Substitutions in a nanobody against pyridoxine/pyridoxamine 5'-phosphate oxidase

The target is this oxidase sequence from the Terrabacteria group: MLHVFYFTTNRSSMRVKQYINNTKACIYFCDKRFFRGVMLKGTMEVLQDNNSKEMIWQEGDTMYYSKGAIDPDYCVLKFTAESGRFYSNFKSEDLDC

The starting binder is a 120-residue nanobody: QVQLQESGGGLVQAGGSLRLSCAASGSDLPISRMGWYRQAPGKQRELLASITNYGTERYADSVKDRFTISRDNAKNTVYLQINSLKPEDTAVYYCNSRKRLSPNGYQLYWGQGTQVTVSS

Predicted structure:
């Protein structure tokens, strides 16, 4: 099943520059009780419109972005999962995205 | 893990009022920030109002004089009072919540929407 996740980050970061050029990405979640995890492969979009930035804006983020949700370095990433892999032992696999 | 259900929409004459409700259920309660959005046919979904778990309200300039957001944390329900309705307020109204997954990561939950139709 497809899942959508949002992240905040600095627009000026090297990672954002990389996503603008290549939207393929992966993210990893782990279960801290065990050495288990889920790796998701999908597409990372850089959202620059004010509606998206306001939608994710956290009230405390003014500590980092003094101009609020319109701060030019405040950046929202939208990850859309397209596939995944489950890991359930001490073994892990790196997947190129 | 959060399900949102809007209610309270319907057909109303211009100048009228409606009270929209958004009830939250599921395993991630109580919910933190809630928002109300609308989407008219052919337009982008726009933010109308939001409210934090501490009660801080924010409004879009286009509706700040006519709309009021409120919440009842005991019922995990958020309300949007929409007054002095105009035909241009006709849209599907959605509530939204978000779950914080990490210091900078979020997952959004949307309700299925409730139709508001304002006739002249």
């Amino acid at each position: 099943m497809l899942h959508v996740f949002y992240f905040t980050t600095n627009r000026s970061s090297m990672r954002v520059k990389q996503y603008i050029n290549n939207t393929k990405a992966c993210i990893y979640f782990c279960d801290k009780r065990f050495f288990r995890g889920v790796m998701l492969k999908g597409t990372m979009e850089v959202l620059q419109d004010n509606n998206s930035k306001e939608m994710i804006w956290q009230e405390g983020d003014t500590m980092y972005y003094s101009k609020g949700a319109i701060d030019p370095d405040y950046c929202v990433l939208k990850f859309t999962a397209e596939s995944g892999r489950f890991y359930s032992n001490f073994k892990s696999e790196d997947l190129d995205c | 893990q959060v399900q949102l259900q809007e209610s309270g929409g319907g057909l109303v004459q211009a100048g009228g009022s409606l009270r929209l409700s958004c009830a939250a259920s599921g395993s991630d309660l109580p919910i933190s920030r809630m928002g109300w959005y609308r989407q008219a046919p052919g337009k982008q979904r726009e933010l109308l109002a939001s409210i934090t778990n501490y009660g801080t309200e924010r409004y879009a300039d286009s509706v700040k004089d006519r709309f009021t957001i409120s919440r009842d944390n005991a019922k995990n329900t958020v309300y949007l009072q929409i007054n002095s309705l105009k035909p241009e307020d006709t849209a599907v109204y959605y509530c939204n919540s978000r779950k914080r997954l990490s210091p900078n990561g979020y997952q959004l939950y949307w309700g299925q929407g409730t139709q508001v139709t304002v006739s002249s």

The site combines target strand residues V4 to T8 and F29 with a largely helical stretch from N51 to E59. The binder's CDR3 pairs with the strand, backbone to backbone, and also reaches the helical stretch. Numbering runs sequentially along each chain, not by an antibody scheme. All structures and binding effects here are computed, not measured. Each mutant is built on and compared with the reference, the best design so far.

The first mutant combines R33Y and N104F. In CDR1, R33 hydrogen-bonds to the target's M55 backbone, while N104 in CDR3 bonds to the backbone of target T8. The pair is predicted to be very harmful, and the binder cannot be placed reliably. Aromatic rings may suit these polar contacts poorly, though either substitution could be responsible.

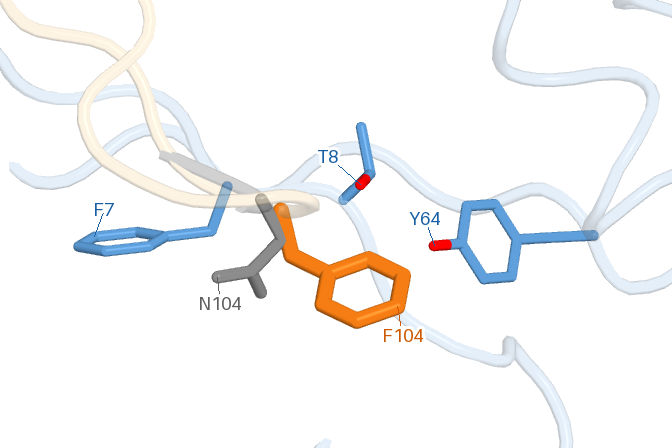
N104F near target F7, T8 and Y64, with the old side chain gray, the new one orange and target residues blue. Throughout, dashed lines are the polar contacts of just the one model drawn; the text follows the consensus of the predictions, so the two can differ.

Next come L101M and Y106V in CDR3. L101 rests against target F5 and F29, and Y106 pairs with the target's Y6 backbone while touching I56. The prediction is that they are harmless but bring no gain, so neither is kept. Both new residues preserve those contacts, suggesting that other nonpolar side chains can serve.

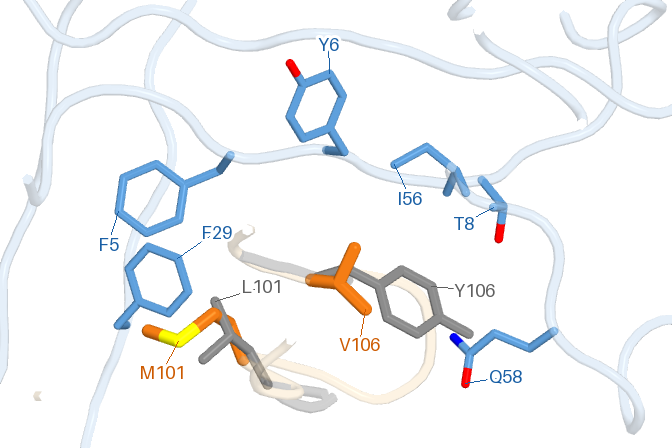
Y106V and L101M with target F5, Y6, F29 and I56.

R33K and N104H revisit the residues that bond to the target's M55 and T8 backbone. This mutant is predicted to be helpful and becomes the reference. K33 hydrogen-bonds to the backbone of target E54, M55 and W57 and forms a salt bridge with E59, while H104 keeps the backbone pairing and also bonds to T8 itself. The binder's Y37 and L47 gain target N51 and its R58 gains E54, although its L108 and W110 leave M55. Lysine's compact charge probably suits the carbonyls at the helix end, but the credit belongs to the pair.

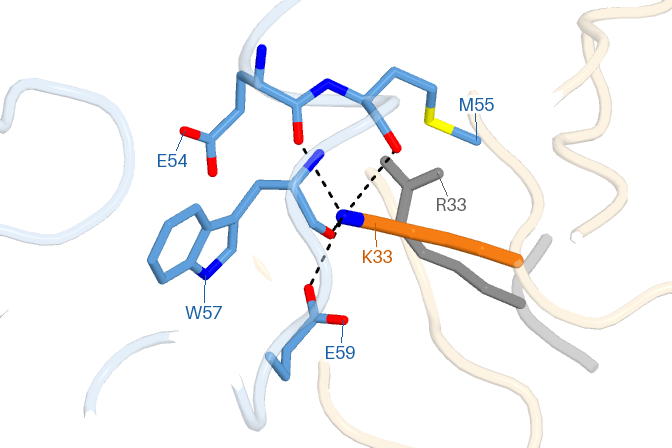
R33K with target E54, M55, W57 and E59.

Y106E and Q107R alter neighbors along the paired strand, where Y106 touches target T8 and I56 and Q107 lies against target F5. A very harmful effect is predicted, with no dependable binding mode. Putting charges against these largely nonpolar surfaces is a plausible cause.

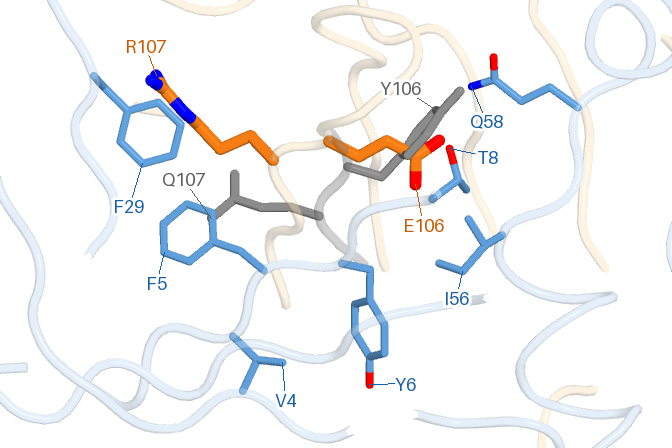
Y106E and Q107R with target F5, Y6, T8 and I56.

K33E and L108V change the lysine bridging to target E59 and a CDR3 leucine that contacts target Y6 and I56. Together they are predicted to be very harmful, leaving the complex uncertain. The charge reversal is the likelier culprit, since glutamate would face backbone carbonyls and acidic side chains.

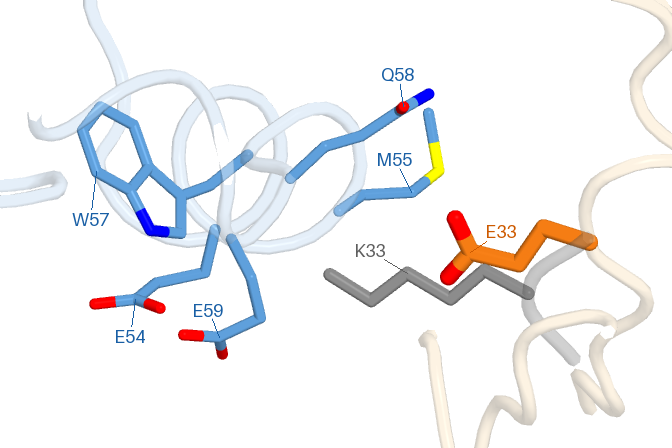
K33E with target E54, M55, W57 and E59.

In R100L with Y106F, the outgoing CDR3 arginine leans on target Q58, and the tyrosine on T8 and I56. The combination comes out as strongly harmful in the prediction. F106 retains its contacts and adds packing with Y6 and Q58, whereas L100 has no lasting hold on the target. That points toward R100, though losing the tyrosine hydroxyl could also matter.

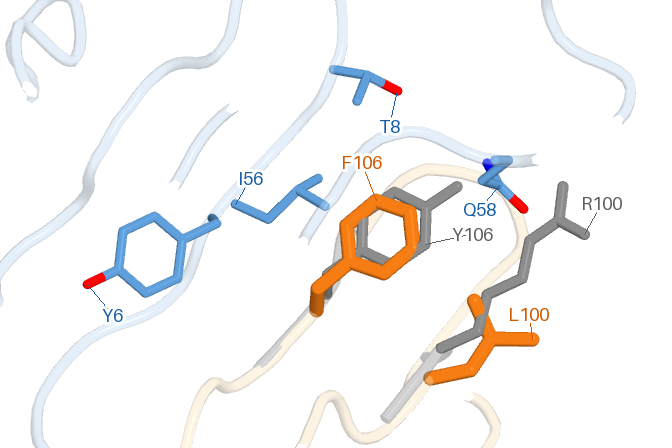
Y106F and R100L with target Y6, T8, I56 and Q58.

R58V and N96D replace the CDR2 arginine that forms a salt bridge with target E54 and a CDR3 asparagine beside target M55. Here the predicted effect is severely harmful, and no trustworthy complex emerges. Both make the binder more negative, which probably suits this acidic stretch badly.

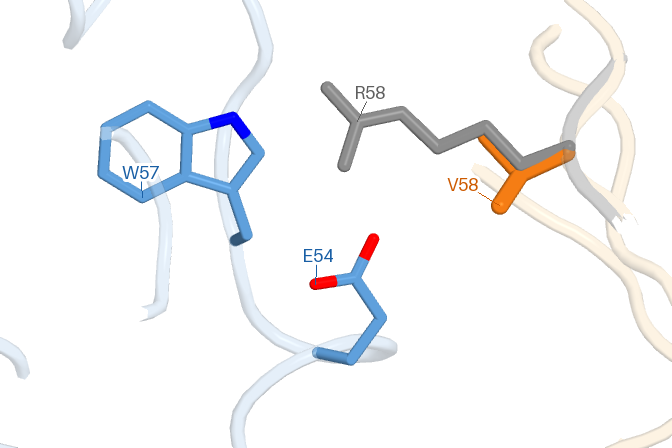
R58V, laid onto the reference's pose, with target E54 and W57.

Y106T, on its own, replaces the ring lying against target T8 and I56. It is predicted to be very harmful, with the binder's position left unresolved. Similarly shaped valine was tolerated in an earlier background, so threonine's polarity close to the backbone seems a better explanation than its size.

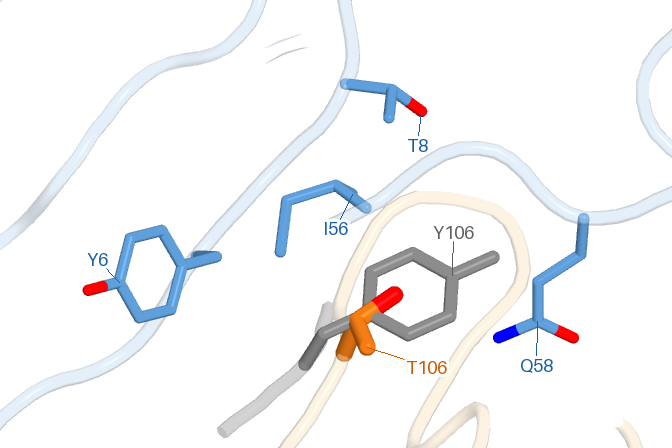
Y106T with target Y6, T8, I56 and Q58.

G105M adds a side chain to CDR3 where glycine only grazes target Y6 and F7. The substitution is predicted to be helpful, and this mutant becomes the reference. M105 settles against target F5, F7 and F29. Its flexible, nonpolar chain presumably covers an aromatic patch that glycine left open.

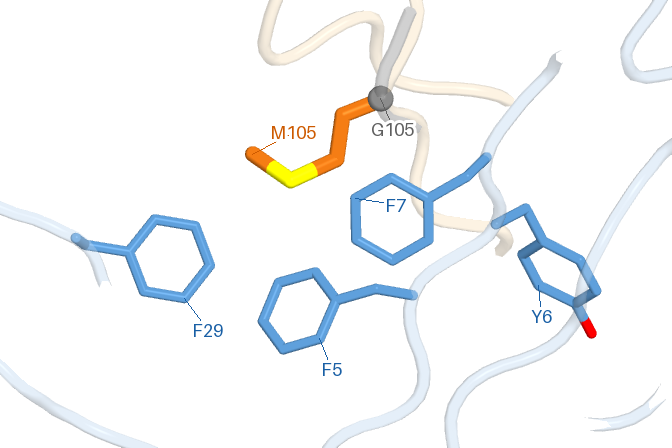
G105M with target F5, Y6, F7 and F29.

S32V and L108V pair a CDR1 serine that has no stable target contact with the leucine against target Y6 and I56. They are predicted to be harmless, with no advantage, and are not retained. V32 stays free, and V108 keeps Y6 while trading I56 for M55. This tolerance supports the suspicion that K33E caused the earlier loss.

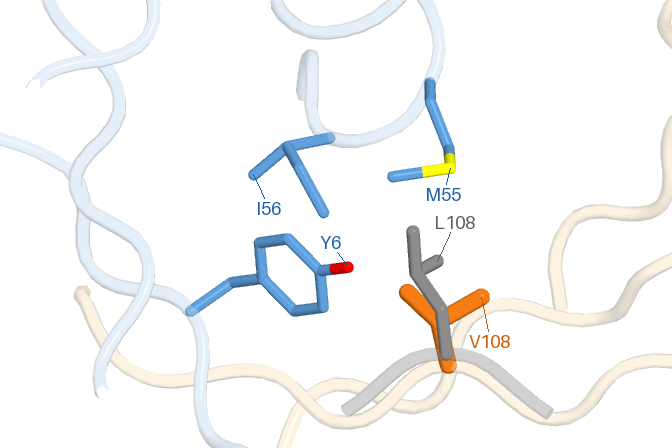
L108V with target Y6, M55 and I56.

T56V changes a CDR2 threonine that makes no persistent contact with the target. Its predicted effect is neutral, and the reference stands. Valine likewise stays clear, which probably explains the indifference.

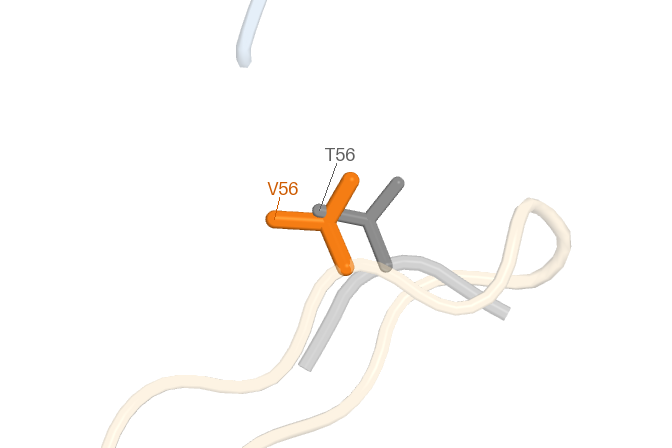
T56V, with no target residue near enough to draw.

R98I comes with Y106M, the latter again replacing the ring against target T8 and I56. R98, in CDR3, touches target M55 and I56 and hydrogen-bonds to Q58 and the backbone of I56 and W57. The pair is predicted to be harmless but no better, and is set aside. I98 keeps only the I56 packing, while M106 holds the strand pairing and touches Y6 and I56. New bonds from binder S32 to target Q58 and binder T52 to target E59 may offset the losses.

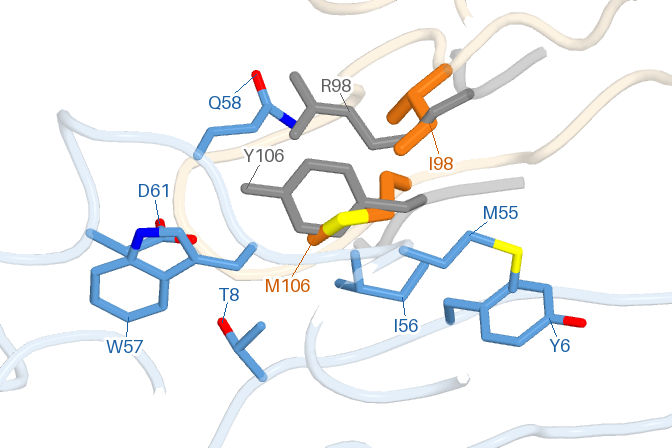
Y106M and R98I with target Y6, I56, W57 and Q58.

L108F enlarges the side chain that meets target Y6 and I56. The prediction marks it as very harmful, and yields no credible placement. Since leucine and valine both fit, the ring is probably too bulky.

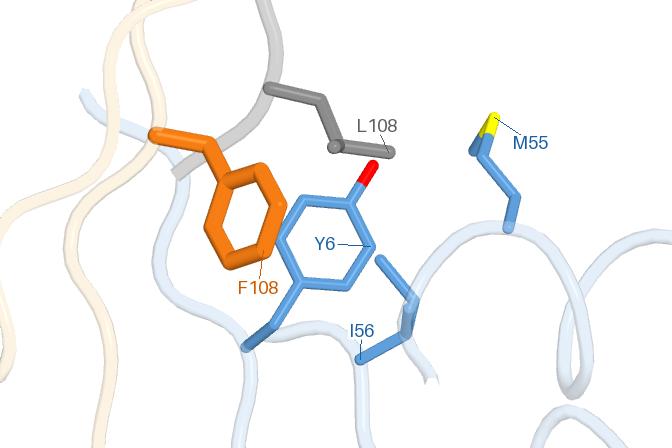
L108F with target Y6, M55 and I56.

G35E and R100S replace a CDR1 glycine that skims target M55 and the arginine against target Q58. This mutant is predicted to be strongly harmful. E35 still hardly reaches M55, S100 loses steady contact, and the binder's K33 gives up its backbone bonds to E54 and M55. The new acid may disturb K33, but both mutants lacking R100 fare badly, so neither substitution can be singled out.

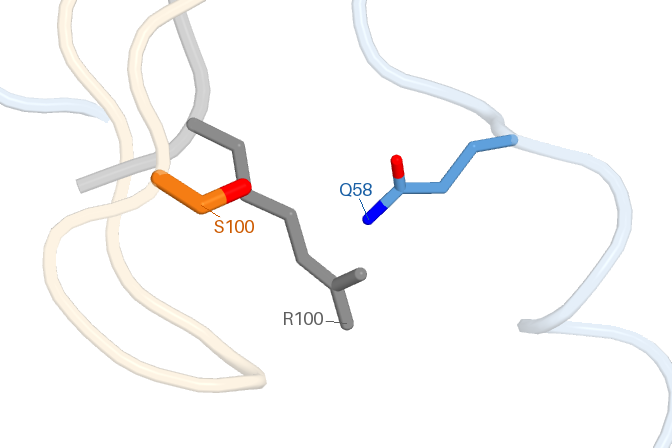
R100S with target Q58.

R98K keeps the charge of the arginine that bonds to target I56, W57 and Q58. It is predicted to be harmful. K98 preserves those bonds but no longer touches M55, and binder K33 also loses M55. A looser grip there might contribute, but the contacts do not clearly explain why lysine fares worse than the isoleucine mutant.

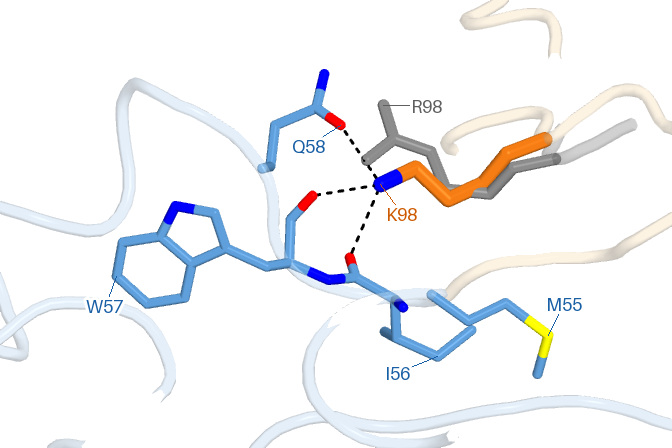
R98K with target M55, I56, W57 and Q58.

P103N replaces a CDR3 proline that just brushes target T8. The predicted result is harmless, without improvement, so proline stays. N103 is equally peripheral, and the binder's R58 switches its salt bridge from target E54 to E59 at no apparent cost.

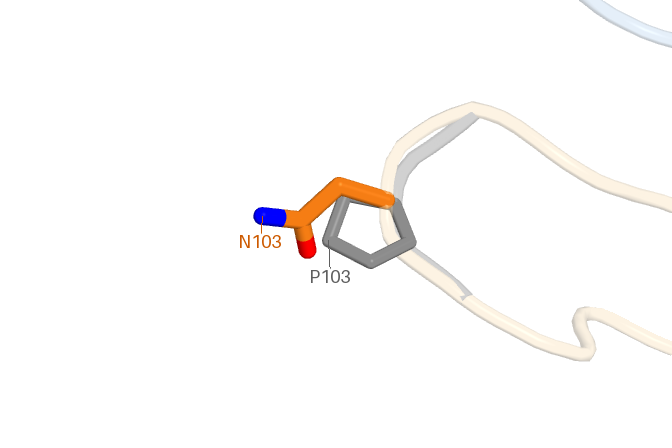
P103N, with no target residue near enough to draw.

R98H puts a shorter side chain in place of the arginine spanning target M55 to Q58. A harmful effect is predicted. H98 bonds to Q58 and the M55 backbone but loses I56 and W57. Reduced reach may matter, yet isoleucine was tolerated alongside Y106M, so lost hydrogen bonds cannot be the whole explanation.

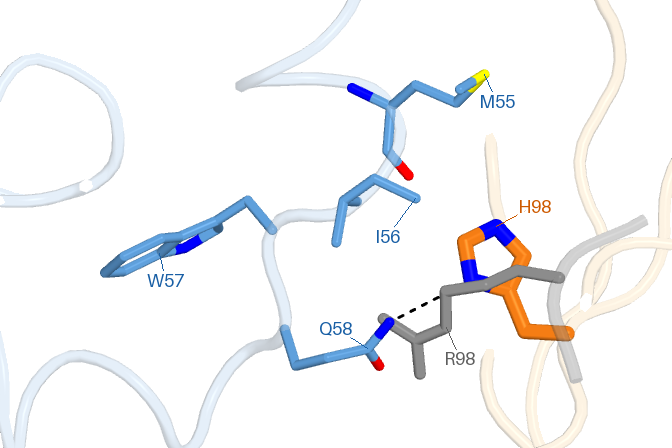
R98H with target M55, I56, W57 and Q58.

The best design overall carries R33K, N104H and G105M. It is predicted to be far better than the start, with moderate confidence in its interface: QVQLQESGGGLVQAGGSLRLSCAASGSDLPISKMGWYRQAPGKQRELLASITNYGTERYADSVKDRFTISRDNAKNTVYLQINSLKPEDTAVYYCNSRKRLSPHMYQLYWGQGTQVTVSS

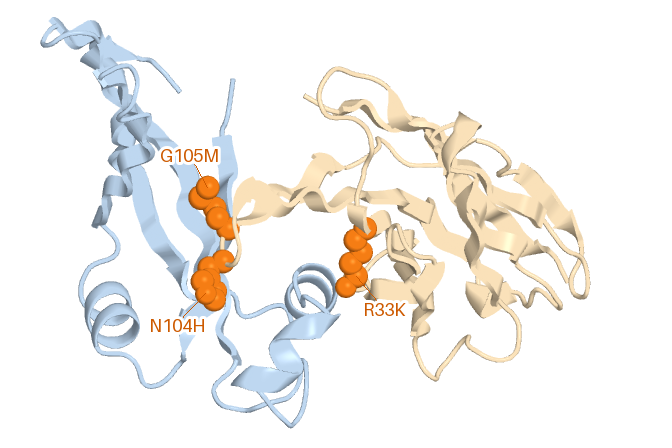
The final complex, target pale blue and binder pale orange, with side chains that differ from the start as orange spheres.

Along the target's strand, the predictions favor backbone pairing from binder positions 104 and 106, with histidine at 104 bonding to T8. They favor methionine at 105 over the target's F5, F7 and F29, a hydrophobic or aromatic residue at 106, and a modest aliphatic one at 108. At the helical stretch they favor positive charge, with binder K33 addressing the backbone carbonyls and E59, and binder R58 facing E54. Arginine is the safest choice at 98 and probably at 100, while binder positions 32, 56 and 103 appear permissive. The things to avoid are threonine at 106, phenylalanine at 108, and lysine or histidine at 98. Mutants with new acids at the interface, or with aromatics at both 33 and 104, are also disfavored, although that evidence comes only from paired substitutions.